# Fitting an antibody to a YetF domain

A protein surface that mixes hydrophobic side chains with charges and exposed backbone poses a chemical problem. A binder gains by covering the oily groups, but every polar group it takes out of water needs a new partner. Here the surface belongs to a YetF domain-containing protein from Clostridium, and the binder is an antibody Fv.

Target sequence: MPIIYVLDGHVNKNALTTSGKNKYWIEHELKKHHINSIKDVLIAMIDTQGQFVYQLYDKNEKEKGAKK

Starting design: VH: QVQLVQSGGEVKKPGASVKVSCKASGYRFRLLYISWVRQAPGQGLEWMGWINPSSGKTNYEQKFQGRVTMTTDTSTGTAYMELRSLTSDDTAVYYCARALTAPEIGYPLDFLIVWGQGTTVTVSS VL: DIQLTQSPDSLAVSLGERATINCKSSQSLFDSKEGVNYLAWYQQKPGQPPKLLIYWASQRYSGVPDRFSGSGSGTDFTLTISSLQAEDVAVYYCQQYLQDPFTFGGGTKVDIK

The predicted pose of the binder on its target:
């Protein structure tokens, strides 16, 4: 069963808890891929093959509207 | 925190048009879709269509083809839905809602994660 | 088009008891390539917009209490509230997003007995 851990720059704490994982695990997985900010992550997940896969926002893309 | 704030309620006569706005804050305008969903009084939810703000591409439910136009203004972070040739059957609360898309991953993310507060449109003679 | 049929239309459940809501799809919502079902569940309280509860049929969205669970695959899906609370009084909708047009079930009203 694939599981989303980060979506739209936010950690899904329910997914971590249900999987027996914590915030240090997701931070460590992201750092393995040279990702240092959760805010840059559109999606990070474990796919159906058990692999960690992700997609980032373009690093030059800025949020629209209200202050960060 | 991401919010979708919609324009205020409107009262219209049959045959008129309505244009509802949906202003987004705190999110990027790539890799997402805005869906419009309506709910007639005492009834369930009815999907109307979506727009991709970055490309302007739309897809409308067949029942609304020819009567609906969805647009965006990326400079203000605002989506619009215009419904024309109104009848009393169009009386409803109209919601905008946001989904993400991640083409590099290939997993469907079209579930609606953030909803606007709704805009009541009343069509009466 | 994919039709979703919810049952029951309404149910009344005593506080602390289990509520079970069914959603049946006219077509399979399972993607064998990606290994997920394209089904979501939403909660709508009176006077409020819907809120996402479950995506991919069984995955709880962030902040959703663990008394809510989704199950099923293919054409038959279930939303379960393991111990009904007063704040769970609402209408619940399933939604498919396998293909356009996206469609919703007719809703299930949950009340306290």
């Amino acid at each position: 069963m694939p599981i989303i851990y980060v979506l739209d720059g936010h950690v899904n704490k329910n997914a971590l808890t249900t999987s027996g994982k914590n915030k240090y695990w997701i931070e460590h997985e992201l750092k393995k891929h040279h990702i240092n900010s959760i805010k840059d992550v559109l999606i990070a997940m474990i796919d159906t093959q058990g692999q960690f896969v992700y997609q980032l926002y373009d690093k030059n893309e800025k949020e629209k509207g209200a202050k960060k | 925190q991401v919010q979708l704030v919609q324009s205020g309620g409107e009262v219209k006569k049959p045959g008129a048009s309505v244009k509802v706005s949906c202003k987004a804050s705190g999110y990027r305008f790539r890799l997402l879709y805005i869906s419009w969903v309506r709910q007639a009084p005492g009834q369930g939810l009815e999907w109307m269509g979506w727009i991709n703000p970055s490309s302007g591409k739309t897809n409308y439910e067949q029942k609304f083809q020819g009567r609906v136009t969805m647009t965006t203004d990326t400079s203000t972070g605002t989506a619009y839905m215009e419904l024309r040739s109104l009848t009393s059957d169009d009386t409803a609360v109209y919601y905008c809602a946001r989904a993400l898309t991640a083409p590099e991953i290939g997993y469907p993310l079209d579930f609606l994660i953030v909803w606007g507060q709704g805009t009541t449109v009343t069509v009466s003679s | 088009d994919i039709q979703l049929t919810q049952s029951p239309d309404s149910l009344a459940v005593s506080l602390g008891e289990r509520a079970t809501i069914n959603c049946k799809s006219s077509q399979s919502l399972f993607d064998s390539k990606e290994g997920v079902n394209y089904l979501a569940w939403y909660q709508q309280k009176p006077g409020q917009p819907p809120k996402l509860l479950i995506y991919w049929a069984s995955q709880r969205y962030s902040g959703v209490p663990d008394r809510f669970s989704g199950s099923g695959s293919g054409t038959d899906f279930t939303l379960t509230i393991s111990s009904l609370q007063a704040e769970d009084v609402a209408v619940y909708y399933c939604q498919q997003y396998l293909q356009d047009p996206f469609t919703f079930g007719g809703g299930t009203k949950v009340d306290i007995k």

All structures and binding outcomes here are computed predictions, not measurements. Each mutant is compared with the parent, meaning the best design so far. Antibody residues carry the prefix VH or VL, and all others belong to the target. Numbering runs sequentially along each chain rather than following an antibody scheme.

## The light-chain loops and CDR-H1

VL S58, in CDR-L2, only grazes the target's M1. What does VL S58D do?

Predicted binding is unchanged, and the parent stays. The aspartate grazes M1 just as the serine does, so its charge probably has little to act on.

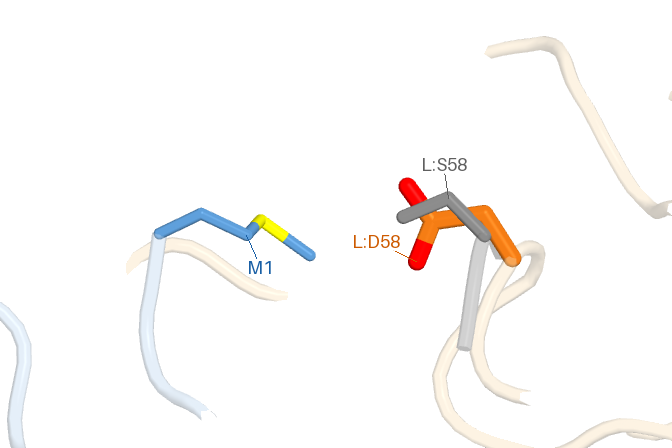
VL S58D beside target M1, with the old side chain in gray, the new one in orange and the target in blue. Each close-up shows one of several predicted models, with close polar atoms joined by dashes; a bond that most other predictions lack is treated as absent in the text.

VH L31, in CDR-H1, rests against the target's Y57. How does VH L31N fare?

It is predicted to bind better and becomes the parent. The asparagine lies against L42 and hydrogen bonds to the backbone of D58. An amide of roughly leucine's size likely suits this spot because it can pair with the loop's backbone while still making close contact.

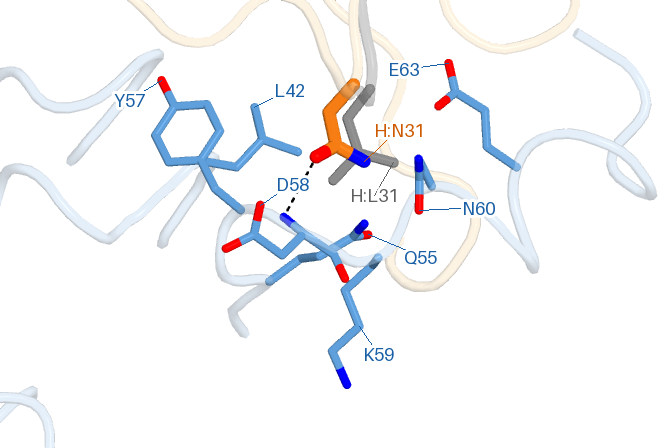
VH L31N near target L42, Y57 and D58, with the old binder laid onto the new pose.

VL G35, in CDR-L1, brushes M1, P2 and T48. What follows from adding a side chain with VL G35M?

Predicted binding stays about the same, and the edit is dropped. The methionine settles against T48, but that contact may be too modest to repay the ordering of a flexible side chain.

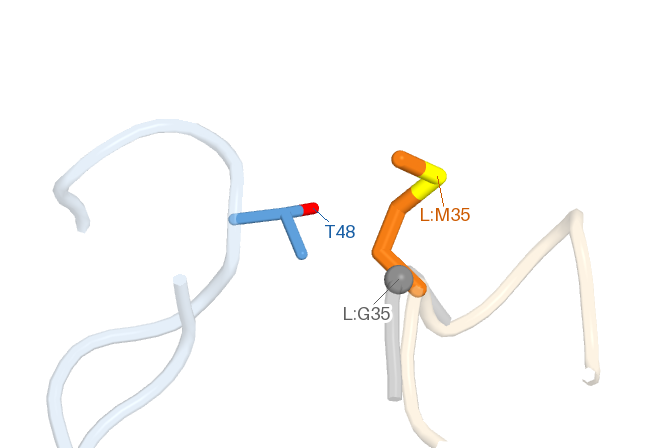
VL G35M beside target T48.

## Around the target's L7 to N14 segment

VH N52 hydrogen bonds to E63, VH L100 sits against L7, D8 and L42, and VL F102 skims K68. What happens when VH N52L, VH L100W and VL F102Q come together?

The mutant is predicted to bind far worse and is discarded. Neither VH L52 nor VL Q102 keeps a lasting contact. VH W100 meets D8, L42 and Y57 but leaves L7, while VH Y107 loses its packing and backbone hydrogen bond with T48. The bulky tryptophan may displace CDR-H3, though the three edits cannot be judged separately.

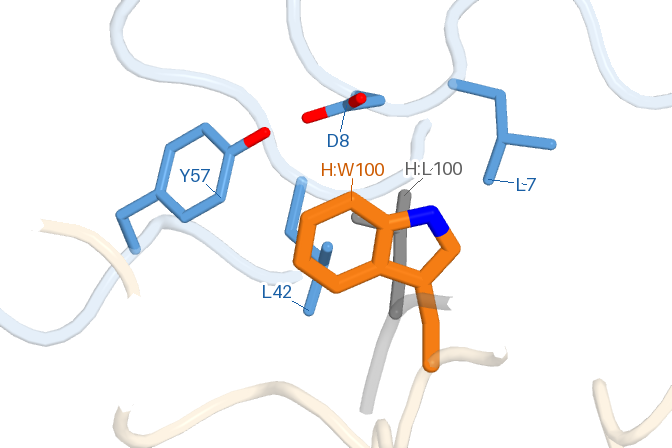
VH L100W among target L7, D8, L42 and Y57.

VL R60, in CDR-L2, hydrogen bonds through its backbone to N12. What is the effect of VL R60L?

The edit is predicted to stabilize the complex and joins VH L31N in the parent. The backbone bond to N12 survives, while the one from VL Y61 to N14 disappears. These contacts do not explain the gain. One possibility is that shedding a positive charge helps near a target segment that carries K13.

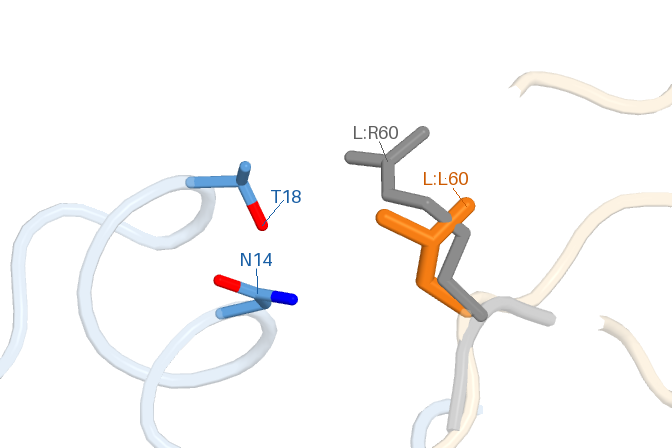
VL R60L near target N14 and T18.

VL S62 lies against N12 and hydrogen bonds to the backbone of V11. How does VL S62D compare?

It is expected to neither help nor hurt, so the serine stays. The aspartate remains against N12 and bonds to the backbone of K13 instead, while VH W50 loses contact with K68. Trading one hydrogen bond for another plausibly leaves the balance even.

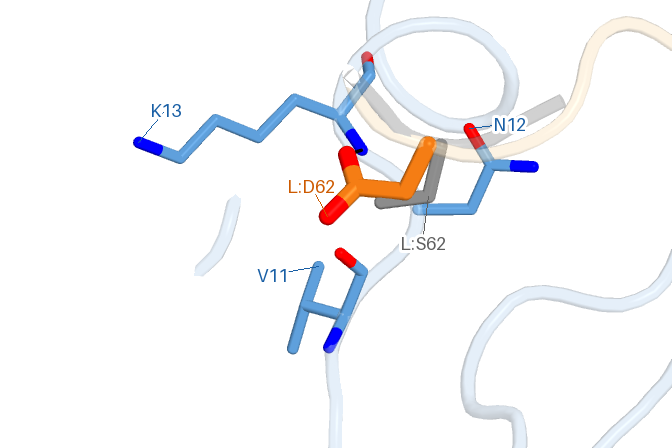
VL S62D with target V11, N12 and K13.

## CDR-H3, VL and the target's strands

In the parent, VH N52 now rests on K68, VH R98 forms a salt bridge with D8, and VH E104 both leans on Q55 and bonds to it through its own backbone. What comes of combining VH N52E, VH R98N and VH E104N?

Predicted binding is sharply reduced, and none of the edits is kept. VH E52 and VH N98 have no stable target partner, whereas VH N104 preserves the interactions with Q55. VH W50 leaves K68 and VH I113 leaves D8, although VH R30 gains a backbone bond to E61. The missing salt bridge is a likely cause, but no mutant tests it alone.

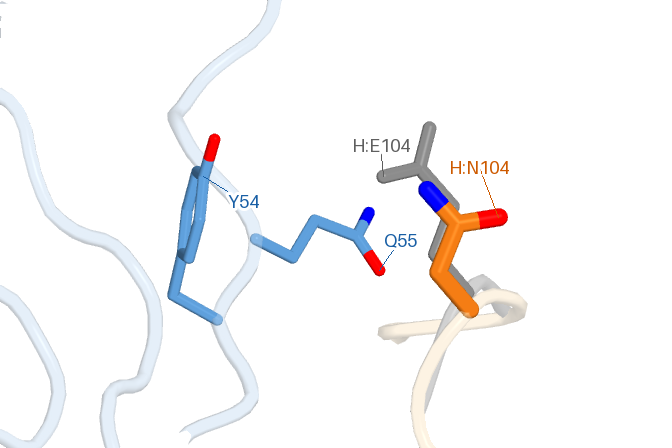
VH E104N beside target Y54 and Q55.

VH I105, in CDR-H3, nestles among the strand residues I43, V53, Y54 and Q55. What does VH I105N do there?

It is predicted to destabilize the complex greatly, so the isoleucine stays. The asparagine makes no persistent contact, and the backbone bond from VH E104 to Q55 goes too, as do the contacts of VH L100 with D8 and VH W50 with K68. This largely hydrophobic patch probably offers an amide little in exchange for its water, leaving the loop without an anchor.

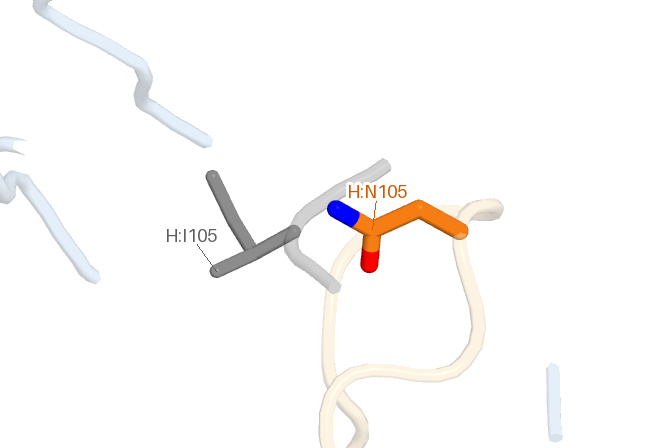
VH I105N with the old binder laid onto the new pose and no target residue close enough to draw.

VH Y107 covers P2, M45, D47 and T48, and hydrogen bonds to both the backbone and the side chain of T48. How does VH Y107T fare?

The edit is expected to reduce affinity and is set aside. The threonine only just reaches M45. VH I113 shifts from D8 to L7, VH L100 leaves D8, and VH W50 leaves K68. Threonine retains a hydroxyl, but it seems too short to cover this surface or deliver that group to T48.

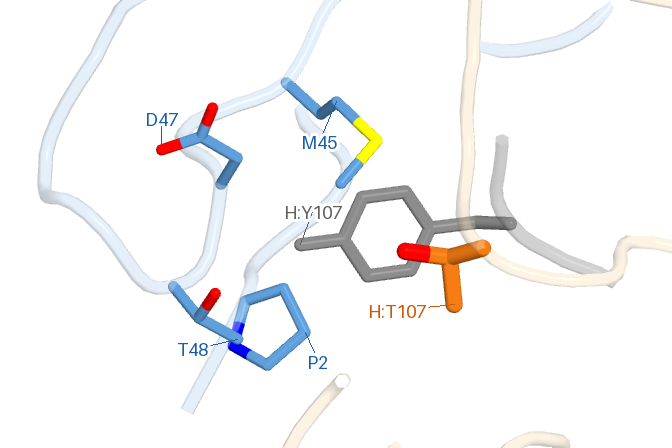
VH Y107T with target P2, M45, D47 and T48.

VL Y55, a framework residue, lies against I4. What is the result of VL Y55R?

The mutant is predicted to bind much worse, and the parent stands. The arginine makes only glancing contact with I4 and N12, and the pose shifts. Among other changes, VH I105 trades Y54 for M45 and VH L100 leaves D8, while new hydrogen bonds link VH R30 to E61 and VL E34 to T48. The aromatic ring on I4 probably helps set the antibody's orientation in a way that a flexible, charged chain cannot.

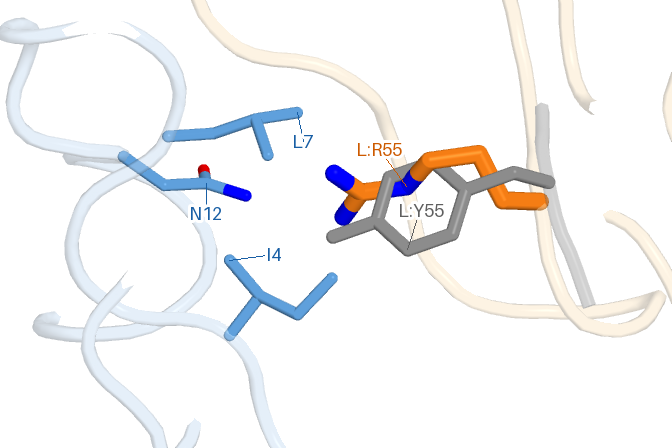
VL Y55R near target I4, L7 and N12.

VH T101 lightly touches L42, Q55 and K68, VH E104 engages Q55, and VL Y61 rests on L7. What do VH T101D, VH E104K and VL Y61H do together?

Predicted binding is improved, and all three edits enter the parent. VH D101 only brushes L42 and Q55, and VH K104 keeps the packing and backbone bond with Q55. VL H61 gives up L7 but restores the backbone bond to N14. VH I113 moves from D8 to L7, and VH W50 leaves K68. Regaining that bond while L7 stays covered may contribute, but no single edit can take the credit.

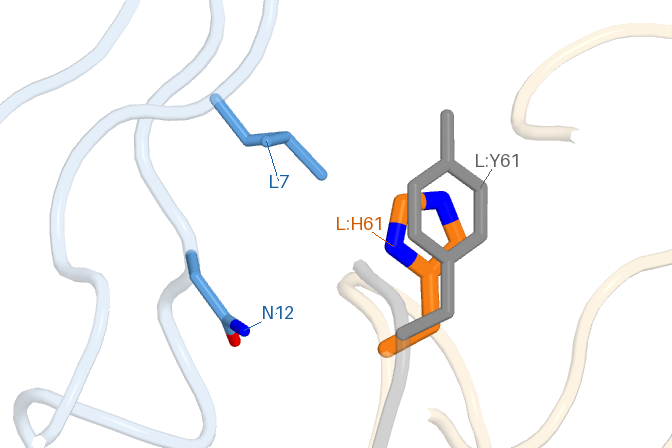
VL Y61H near target L7 and N12.

## CDR-L1 and CDR-H3

VL E34 makes faint contact with P2 and T48. What happens when VL E34N removes its charge?

Predicted binding is unchanged, so the glutamate remains. The asparagine touches the same residues just as faintly, suggesting that the charge matters little here.

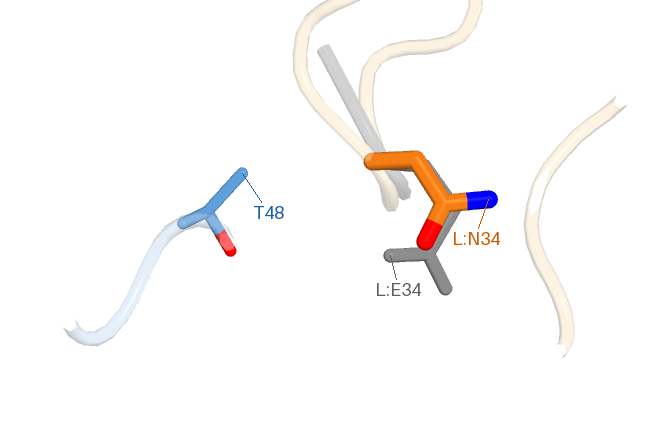
VL E34N beside target T48.

VL G35 now skims only M1. How does VL G35K fare?

It is predicted to bind about as well as the parent and is not adopted. The lysine lies against T48, as methionine does. With both long side chains giving the same result, this extra contact appears to bring little net benefit.

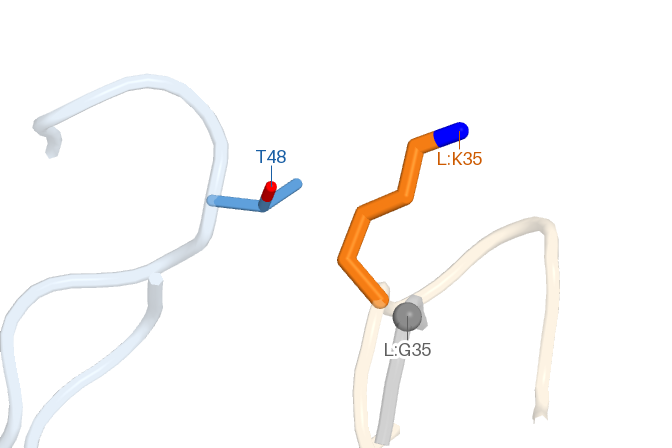
VL G35K beside target T48.

VL F30 has no regular contact with the target. What does VL F30Y change?

Expected affinity stays level, and the phenylalanine is retained. The tyrosine does not engage the target either, so its added hydroxyl presumably finds no partner there.

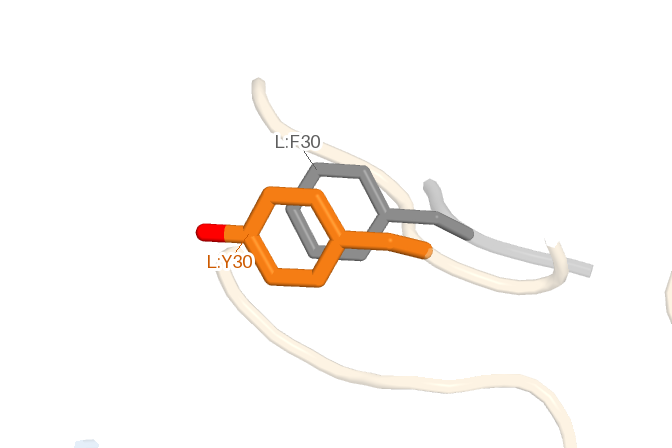
VL F30Y, with no target residue close enough to draw.

VH I105 still sits among I43, V53, Y54 and Q55. What is the effect of VH I105R?

The edit is expected to hurt and is not kept. Of those partners the arginine retains only V53, and VH Y107 loses its contact with D47 and its hydrogen bonds to T48. New contacts of VH W50 and VH K57 with K68, and of VH P103 with K67, apparently do not compensate. Arginine's hydrocarbon stem may replace part of the isoleucine, as asparagine cannot, but its charged tip seems poorly suited to the patch.

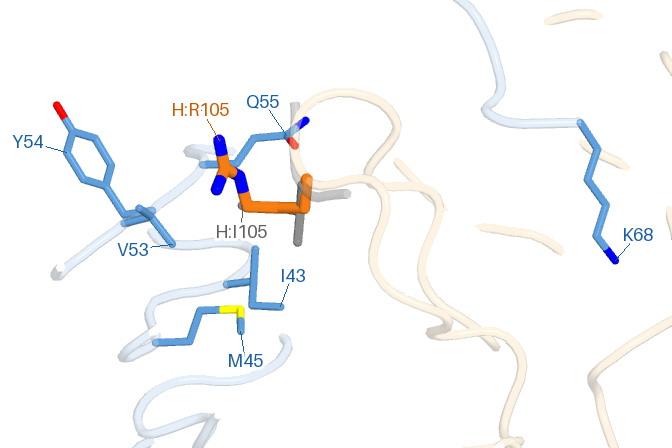
VH I105R with target I43, M45, V53, Y54, Q55 and K68.

## The whole interface

The best design carries VH L31N, VH T101D, VH E104K, VL R60L and VL Y61H. It is predicted to bind far better than the starting design, and its interface is modelled with confidence.

Final sequence: VH: QVQLVQSGGEVKKPGASVKVSCKASGYRFRNLYISWVRQAPGQGLEWMGWINPSSGKTNYEQKFQGRVTMTTDTSTGTAYMELRSLTSDDTAVYYCARALDAPKIGYPLDFLIVWGQGTTVTVSS VL: DIQLTQSPDSLAVSLGERATINCKSSQSLFDSKEGVNYLAWYQQKPGQPPKLLIYWASQLHSGVPDRFSGSGSGTDFTLTISSLQAEDVAVYYCQQYLQDPFTFGGGTKVDIK

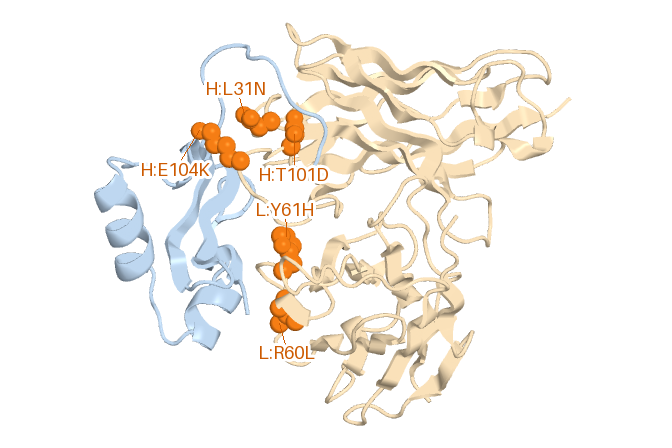
The final complex, with the target in pale blue, the binder in pale orange and the side chains that differ from the start as orange spheres.

The predictions favor hydrophobic and aromatic cover for the target's strands: a branched, nonpolar VH I105 on I43 and V53 to Q55, a long aromatic VH Y107 whose hydroxyl can reach T48, and the ring of VL Y55 on I4. They also support keeping VH L100 against L7 and L42 and the positive VH R98 opposite D8, though that evidence comes only from combined edits.

Along the target's loops and the adjoining helix, the favored design makes hydrogen bonds. The small amide of VH N31 pairs with D58, and backbone groups in and around CDR-L2 meet N12 and N14, with leucine preferred over arginine at VL position 60. The backbone bond from VH position 104 to the strand residue Q55 persists with an acidic, neutral or basic side chain.

The edits tried at VL positions 30, 34, 35, 58 and 62 make little predicted difference. What the predictions advise against is putting polar or charged residues on the hydrophobic anchor sites, or shortening a side chain that must both cover a surface and reach a hydrogen-bond partner.